# Antibody mutations against a YdaS family helix-turn-helix protein

Target, a YdaS family helix-turn-helix protein from Enterobacterales: MEKYWDSLSKEGRSSLASQVGRSPDYLRLVFKGHKKASFALAQRIEEVTGMQVTKNDLRPDIYGKSTSVKAGLAATNRGGNCG

Starting antibody Fv, numbered sequentially along each chain: VH: QVQLQQSGPELVRPGVSVKISCKGSGHTFTSGNFHWVRQSHVKSLEWIGVINPLILYINYNQRFKGKATMTVDKSSSTAYLELARLTSEDSAIYYCSRTRKGVGYALAYWGQGTTLTVSS VL: DIMLTQSPLSLPVSLGDQASISCRSSQGLLYSNGNTYREWYLQKPGQSPKLLIYKISNRFSGVPDRFSGSGSGTDFILKISRVEAEDLGVYYCFQRLGYLSTFGGGTKLEIK

Structure prediction before any mutation:
Amino acid sequence: MEKYWDSLSKEGRSSLASQVGRSPDYLRLVFKGHKKASFALAQRIEEVTGMQVTKNDLRPDIYGKSTSVKAGLAATNRGGNCG
Amino acid sequence: QVQLQQSGPELVRPGVSVKISCKGSGHTFTSGNFHWVRQSHVKSLEWIGVINPLILYINYNQRFKGKATMTVDKSSSTAYLELARLTSEDSAIYYCSRTRKGVGYALAYWGQGTTLTVSS
Amino acid sequence: DIMLTQSPLSLPVSLGDQASISCRSSQGLLYSNGNTYREWYLQKPGQSPKLLIYKISNRFSGVPDRFSGSGSGTDFILKISRVEAEDLGVYYCFQRLGYLSTFGGGTKLEIK
């Protein structure tokens, strides 16, 4: 997801920020891995990018273990209902 | 309902460029990604690339880098494919397509195709 | 690079026959969200391609239930339980892995 952010133009970054209701600086920290996206923000980023960046990419601690939820896992992921 | 209307057929000489248009209607222009696909008698369907019309993310099939340029114009709800330095190998039908979220971002909407003929 | 290999390239049938079209990928197609985005498209003569199946086995709106998709890993199959004249044309498998996409070479379903 850092590579995806770096590939965007300044205009693209500003548009993404506007669409998700955050500052470009905050999103840069999210895509660089310095901030964790909220559940709602992760879903919005997935939607705006058309699944080019998934909520699983942004929050693997919540979504990336859905296929192994048998024992000892705190979160349940159902797979992307948007994708 | 979503409709994609492409520009008409093109007959051009080798070495020139052409710009094919794809006008969307019946849906928000920025609500899905645009894909470009070509079909020639040598190869069946070939994926050219994808453009996100909202944030302008672009990715090309490596085979078409330097050949194809994708752009969008939000004010006219139109996506464009420009093809440079045309040769007879570029003769094909070119399709635009749009993804739909509710079907796993599959290519649910297709333009009618634009026939490009490059002849000397 | 992901390659999709379809077989057969041509499938002659009689109306009412069962048909089966195979698509094999050169590598696994699992997306970061645990889904596999494998699709089937039908192109009838003189028409644009049309979506039939998405996410391996889901029929698109208006697609008859005689069409079914299945598969896992690298092996995917489209089945038509009873071929009708409107089913004739070229079938393409398609994959999306992130922002890269690939079509198979096509399978022509035709009357023998």

All structures and outcomes here are a computer model's predictions of binding, not measurements.

## Heavy L54V

Can valine replace heavy L54 in the starting design, our first template? This CDR-H2 leucine rests against target Q19, and its backbone hydrogen-bonds to target S15.

The mutant ranks far lower, with no reliable pose. Valine is shorter and branches nearer the backbone, so it may lack the necessary reach.

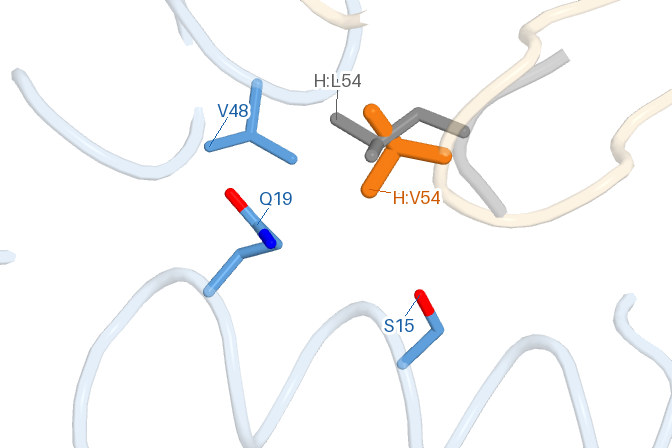
Heavy L54V beside target S15, Q19 and V48, with the old side chain gray, the new one orange and target residues blue. Each close-up shows one of several predicted models, with close polar atoms joined by dashes; the description keeps to bonds found in a majority of the models.

## Heavy Y57H

What does histidine do at heavy Y57, a CDR-H2 tyrosine lying against target Y4, L8 and Q52?

It comes out behind in the prediction, and the model cannot place the antibody with confidence. The smaller, more polar ring may cover this patch less well in the starting design.

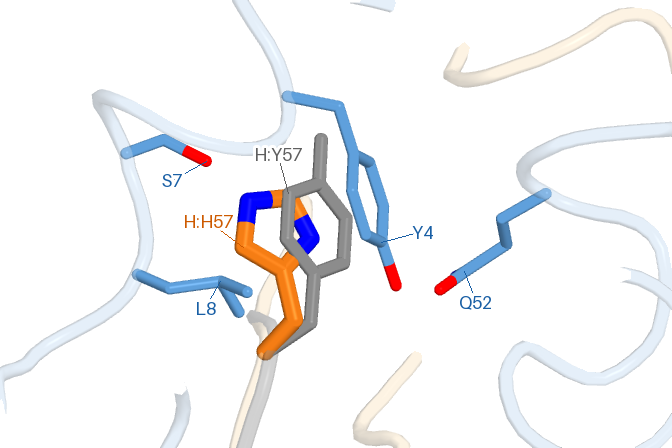
Heavy Y57H laid onto the template's pose, with target Y4, S7, L8 and Q52.

## Heavy I55W

How does tryptophan fare at heavy I55, where CDR-H2 meets target Y4, S15 and L16?

The mutant ranks much lower and has no dependable pose. A bulky double ring probably crowds the helical surface that isoleucine fits.

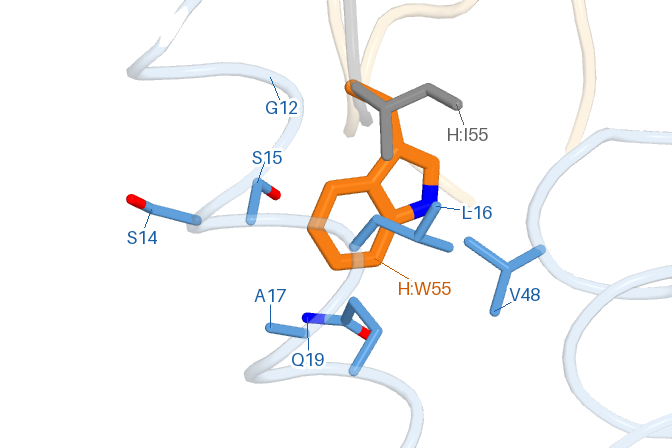
Heavy I55W laid onto the template's pose, with target residues including S15, L16, Q19 and V48.

## Light Y37F

What happens when light Y37, which touches target M51 from CDR-L1, loses its hydroxyl?

Light Y37F comes out far ahead in the prediction and becomes the template. The ring stays on M51, but the pose shifts. Heavy N33 now hydrogen-bonds to the target T49 backbone, and light S26 and G28 pair backbone to backbone with target A71 and V69. Light S32 gives up its bonds to target T54 and D57. A wholly nonpolar ring plausibly suits methionine better, though the rearrangement may matter as much.

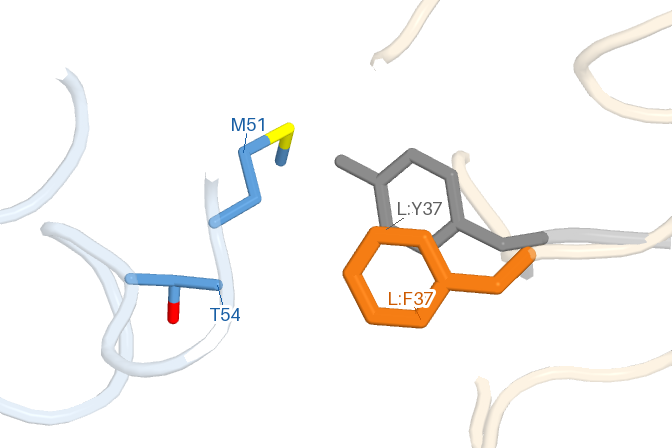
Light Y37F with target M51 and T54, the old binder laid onto the new pose.

## Heavy Y57H with light F37 in place

How does histidine fare on this template, where heavy Y57 still contacts target Y4, L8 and Q52?

The mutant ranks far lower. Histidine keeps Y4 and L8 and hydrogen-bonds to target S7, but leaves Q52. The pose moves, heavy I55 parts from Y4 and L8, and light Y31 loses a hydrogen bond to target T54. The new bond apparently cannot offset these losses here.

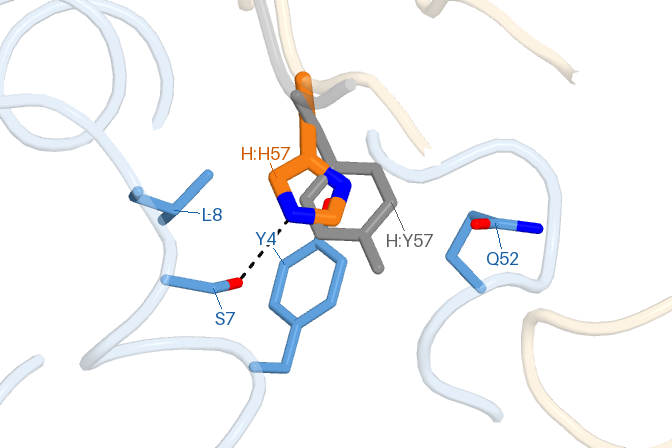
Heavy Y57H with target Y4, S7, L8 and Q52.

## Heavy N33L, heavy R100N and light G98S

What do these mutations do together? Heavy N33, in CDR-H1, hydrogen-bonds to the target T49 backbone. Heavy R100 in CDR-H3 and light G98 in CDR-L3 have no lasting contact with the target.

The mutant ranks higher and takes over as the template. Heavy L33 lies against target G50 and Q52, while the other new residues remain unengaged. Heavy Y105 gains a hydrogen bond to the target E47 backbone, and light S26 and Y31 lose theirs to target A71 and T54. Leucine's packing may help, but its effect cannot be separated from the others.

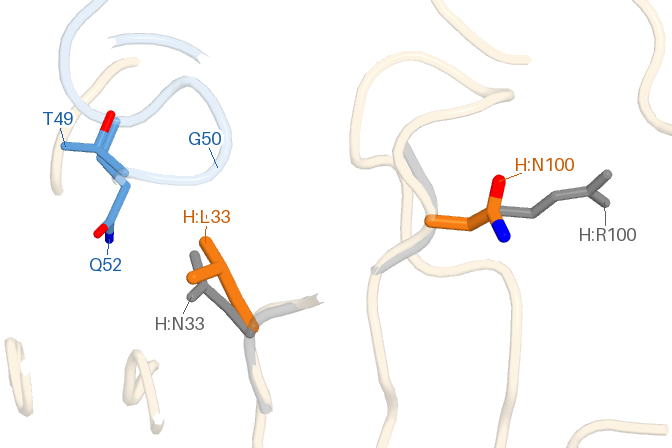
Heavy N33L and R100N with target T49, G50 and Q52, the old binder laid onto the new pose.

## Heavy V50N

What if heavy V50, a CDR-H2 residue that only grazes target Q52, becomes asparagine?

The mutant falls far behind in the prediction. Asparagine also just brushes Q52, yet the pose shifts. Light CDR-L1 gains contacts with target K65 and V69, while heavy L33 leaves target G50, and heavy Y105 and light Y99 lose hydrogen bonds to the target E47 and M1 backbones. The local contact explains little, but valine may support the surrounding loops.

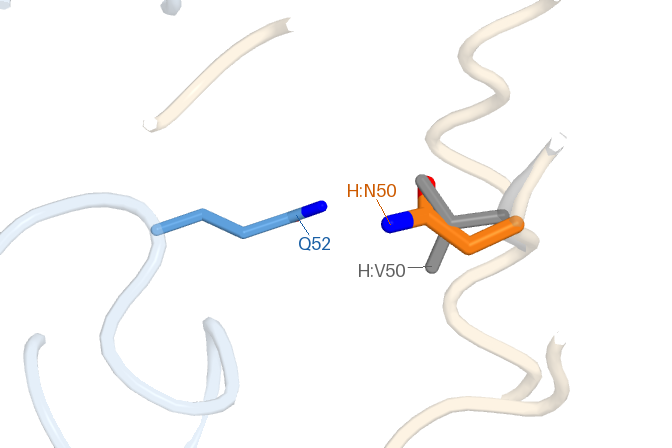
Heavy V50N with target Q52, the old binder laid onto the new pose.

## Heavy I58T, heavy Y105W and light L29P

How does a larger CDR-H3 ring fare alongside mutations in CDR-H2 and CDR-L1? Heavy Y105 covers target G50 and M51 and bonds to the E47 backbone. Neither heavy I58 nor light L29 touches the target consistently.

This combination ranks lower. In a shifted pose, tryptophan keeps G50 and M51 but not the E47 bond, and light Y99 loses its bond to target M1. Heavy T58 stays unengaged, and light P29 skims target T67. The lost bonds or a stiffer CDR-L1 could be responsible.

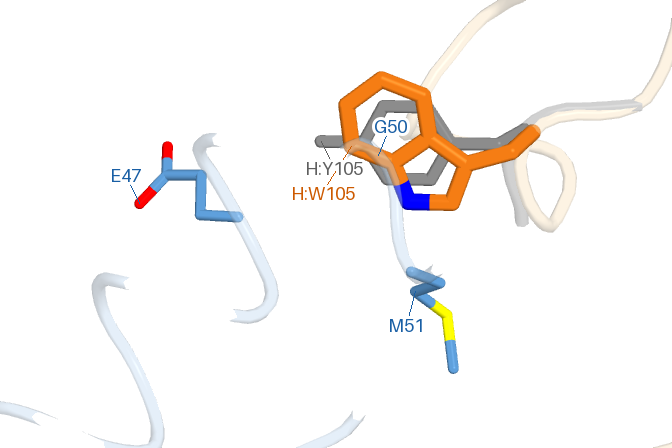
Heavy Y105W with target E47, G50 and M51, the old binder laid onto the new pose.

## Heavy Y57H with heavy L33, heavy N100 and light S98 in place

What does histidine do on the current template, with heavy Y57 still against target Y4, L8 and Q52?

The mutant ranks about level, and the template is kept. Histidine again trades Q52 for a hydrogen bond to target S7, and heavy I55 again leaves Y4 and L8, but the overall pose holds. That steadiness may be why the mutation costs so little here.

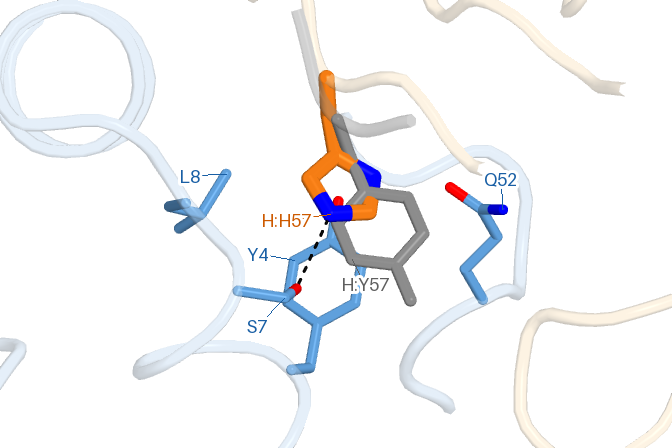
Heavy Y57H with target Y4, S7, L8 and Q52.

## Heavy Y57Q, heavy Y105P and light G34P

What follows from combining a glutamine with two prolines? Heavy Y57 contacts target Y4, L8 and Q52, and heavy Y105 contacts target E47, G50 and M51. Light G34, in CDR-L1, has no regular partner.

The mutant comes out behind in the prediction. Glutamine stays on Y4 and L8 and hydrogen-bonds to Y4 and Q52. Heavy P105 keeps only M51, and light P34 grazes target N56 and Y63. As the pose shifts, heavy L54 and I55 lose some of their contacts. The prolines may distort their loops, though neither is tested alone.

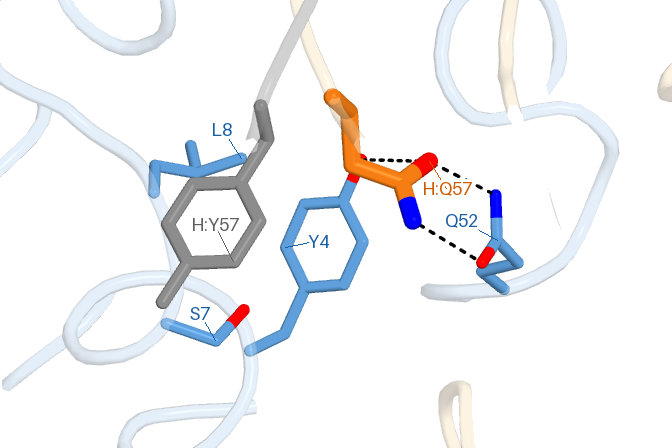
Heavy Y57Q with target Y4, S7, L8 and Q52.

## Heavy Y57Q, heavy Y105S and light Y99L

What happens when three tyrosines are replaced at once? Heavy Y57 and Y105 have the contacts just described. Light Y99, in CDR-L3, lies against target Y4 and Q52 and bonds to the M1 backbone.

The ranking is essentially unchanged, so the template stays. Glutamine holds target Y4 and L8, leucine meets K3 and Y4, and serine only skims G50, M51 and Q52. Heavy K101 loses its salt bridge to target E47, while light R96 gains a hydrogen bond to the target M51 backbone and contact with Q52. Gains and losses may cancel.

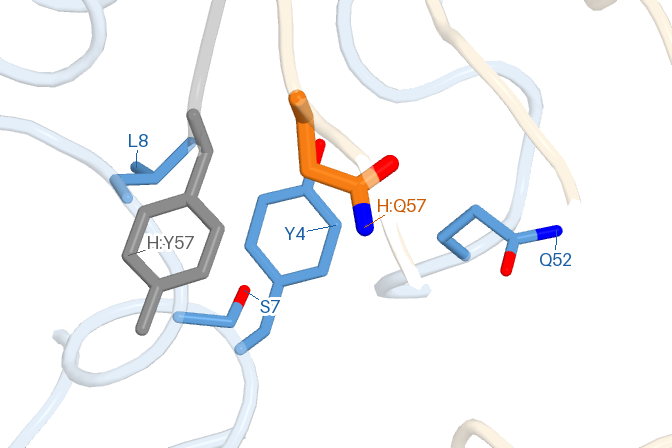
Heavy Y57Q with target Y4, S7, L8 and Q52.

## Heavy L54E

Does a charge suit heavy L54, which touches target Q19 and bonds through its backbone to S15?

Glutamate ranks far lower, leaving no trustworthy pose. Taken with the valine mutant, this suggests that the site needs both leucine's reach and its nonpolar character.

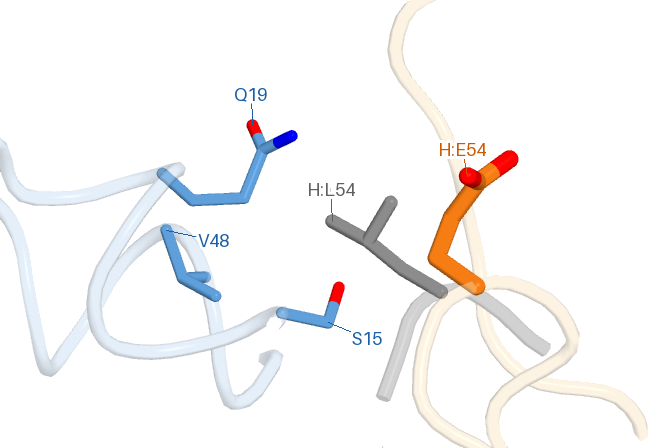
Heavy L54E laid onto the template's pose, with target S15, Q19 and V48.

## Heavy N52P

What does proline do at heavy N52, which hydrogen-bonds from CDR-H2 to the target V48 backbone?

It comes out far behind in the prediction, and no pose is convincing. Proline cannot donate a hydrogen bond and may also bend the loop.

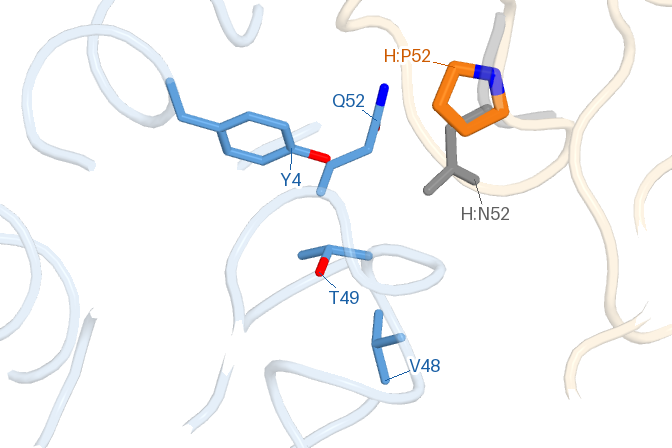
Heavy N52P laid onto the template's pose, with target Y4, V48, T49 and Q52.

## Heavy Y105L

Can leucine alone stand in for heavy Y105 against target E47, G50 and M51?

The mutant ranks much lower. Leucine touches M51 and Q52 but loses G50 and the E47 bond. The pose shifts, separating heavy L54 from target S15 and heavy I55 from target Y4 and L8. Tyrosine's flat ring may steady the pose, although serine was tolerated here alongside other mutations.

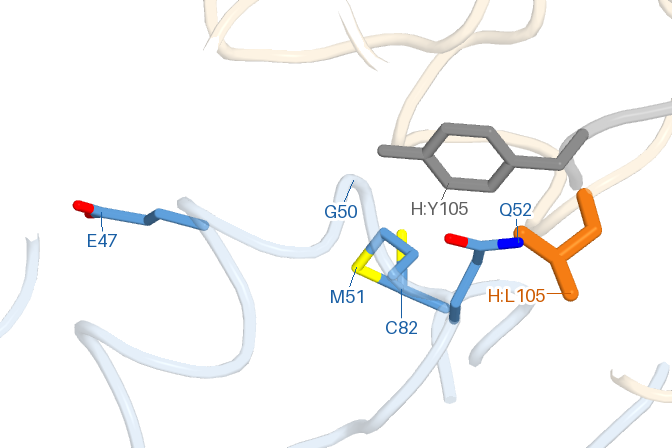
Heavy Y105L with target E47, G50, M51, Q52 and C82.

## Heavy Y57H, heavy I58T and light Y99I

How do these CDR-H2 and CDR-L3 mutations combine? Heavy Y57 contacts target Y4, L8 and Q52, heavy I58 has no stable contact, and light Y99 meets target M1, Y4 and Q52.

The mutant ranks higher and becomes the template. Histidine rests on target Y4, S7 and L8 and hydrogen-bonds to S7, isoleucine keeps Y4, and threonine remains unengaged. Heavy N59 gains hydrogen bonds to target S7 and Q52, and the light S98 backbone bonds to Q52. Heavy L54 loses its S15 bond, and heavy I55 leaves Y4 and L8. Smaller side chains may make room for this polar network. Since histidine alone was neutral on the same template, the gain appears to need one or both companions.

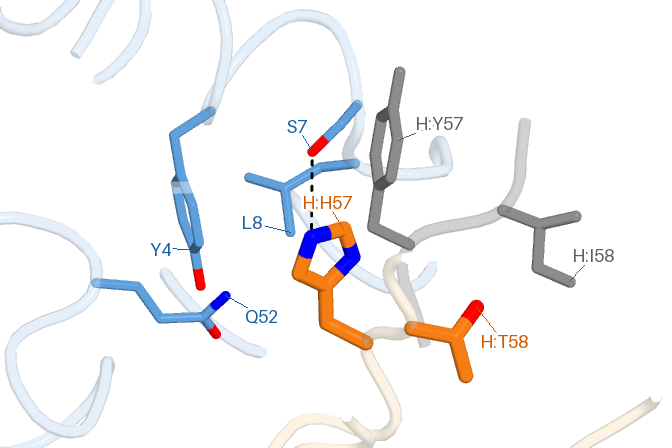
Heavy Y57H and I58T with target Y4, S7, L8 and Q52.

## What does this target want from a binder?

The best design carries heavy N33L, Y57H, I58T and R100N with light Y37F, G98S and Y99I. It ranks far higher than the start, with a confidently predicted interface.

Its sequence is: VH: QVQLQQSGPELVRPGVSVKISCKGSGHTFTSGLFHWVRQSHVKSLEWIGVINPLILHTNYNQRFKGKATMTVDKSSSTAYLELARLTSEDSAIYYCSRTNKGVGYALAYWGQGTTLTVSS VL: DIMLTQSPLSLPVSLGDQASISCRSSQGLLYSNGNTFREWYLQKPGQSPKLLIYKISNRFSGVPDRFSGSGSGTDFILKISRVEAEDLGVYYCFQRLSILSTFGGGTKLEIK

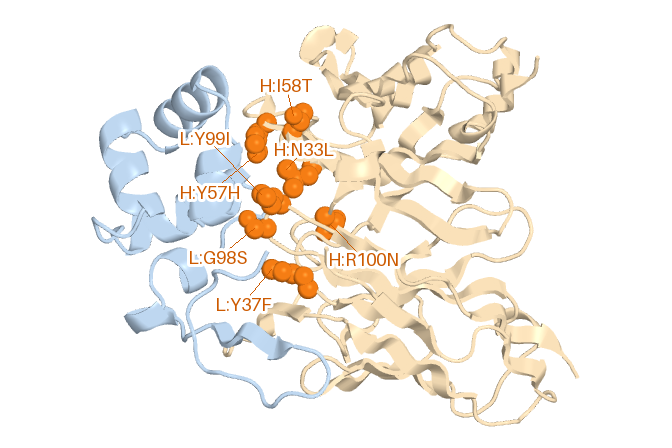
The final complex, with the target pale blue, the binder pale orange and the side chains that differ from the start as orange spheres.

The predictions favor a closely fitted CDR-H2. Heavy N52 bonds to the target V48 backbone, while the nonpolar heavy L54 and I55 cover target S15, L16, Q19 and V48. Heavy H57 and N59 supply hydrogen bonds to target S7, and light I99 rests on target Y4.

Around target G50 and M51, the predictions favor rings and nonpolar side chains: heavy L33, heavy Y105 and above all light F37, the only mutation to bring a gain by itself. Heavy N59 and light S98 hydrogen-bond to target Q52, heavy K101 pairs with target E47, and light G28 and L30 bond backbone to backbone with the target strand at V69 and T67.

The predictions argue against asparagine at heavy 50, proline at heavy 52, valine or glutamate at heavy 54, tryptophan at heavy 55 and leucine at heavy 105. Histidine at heavy 57 ranges from costly to part of the best design, so it has to be judged together with its surroundings.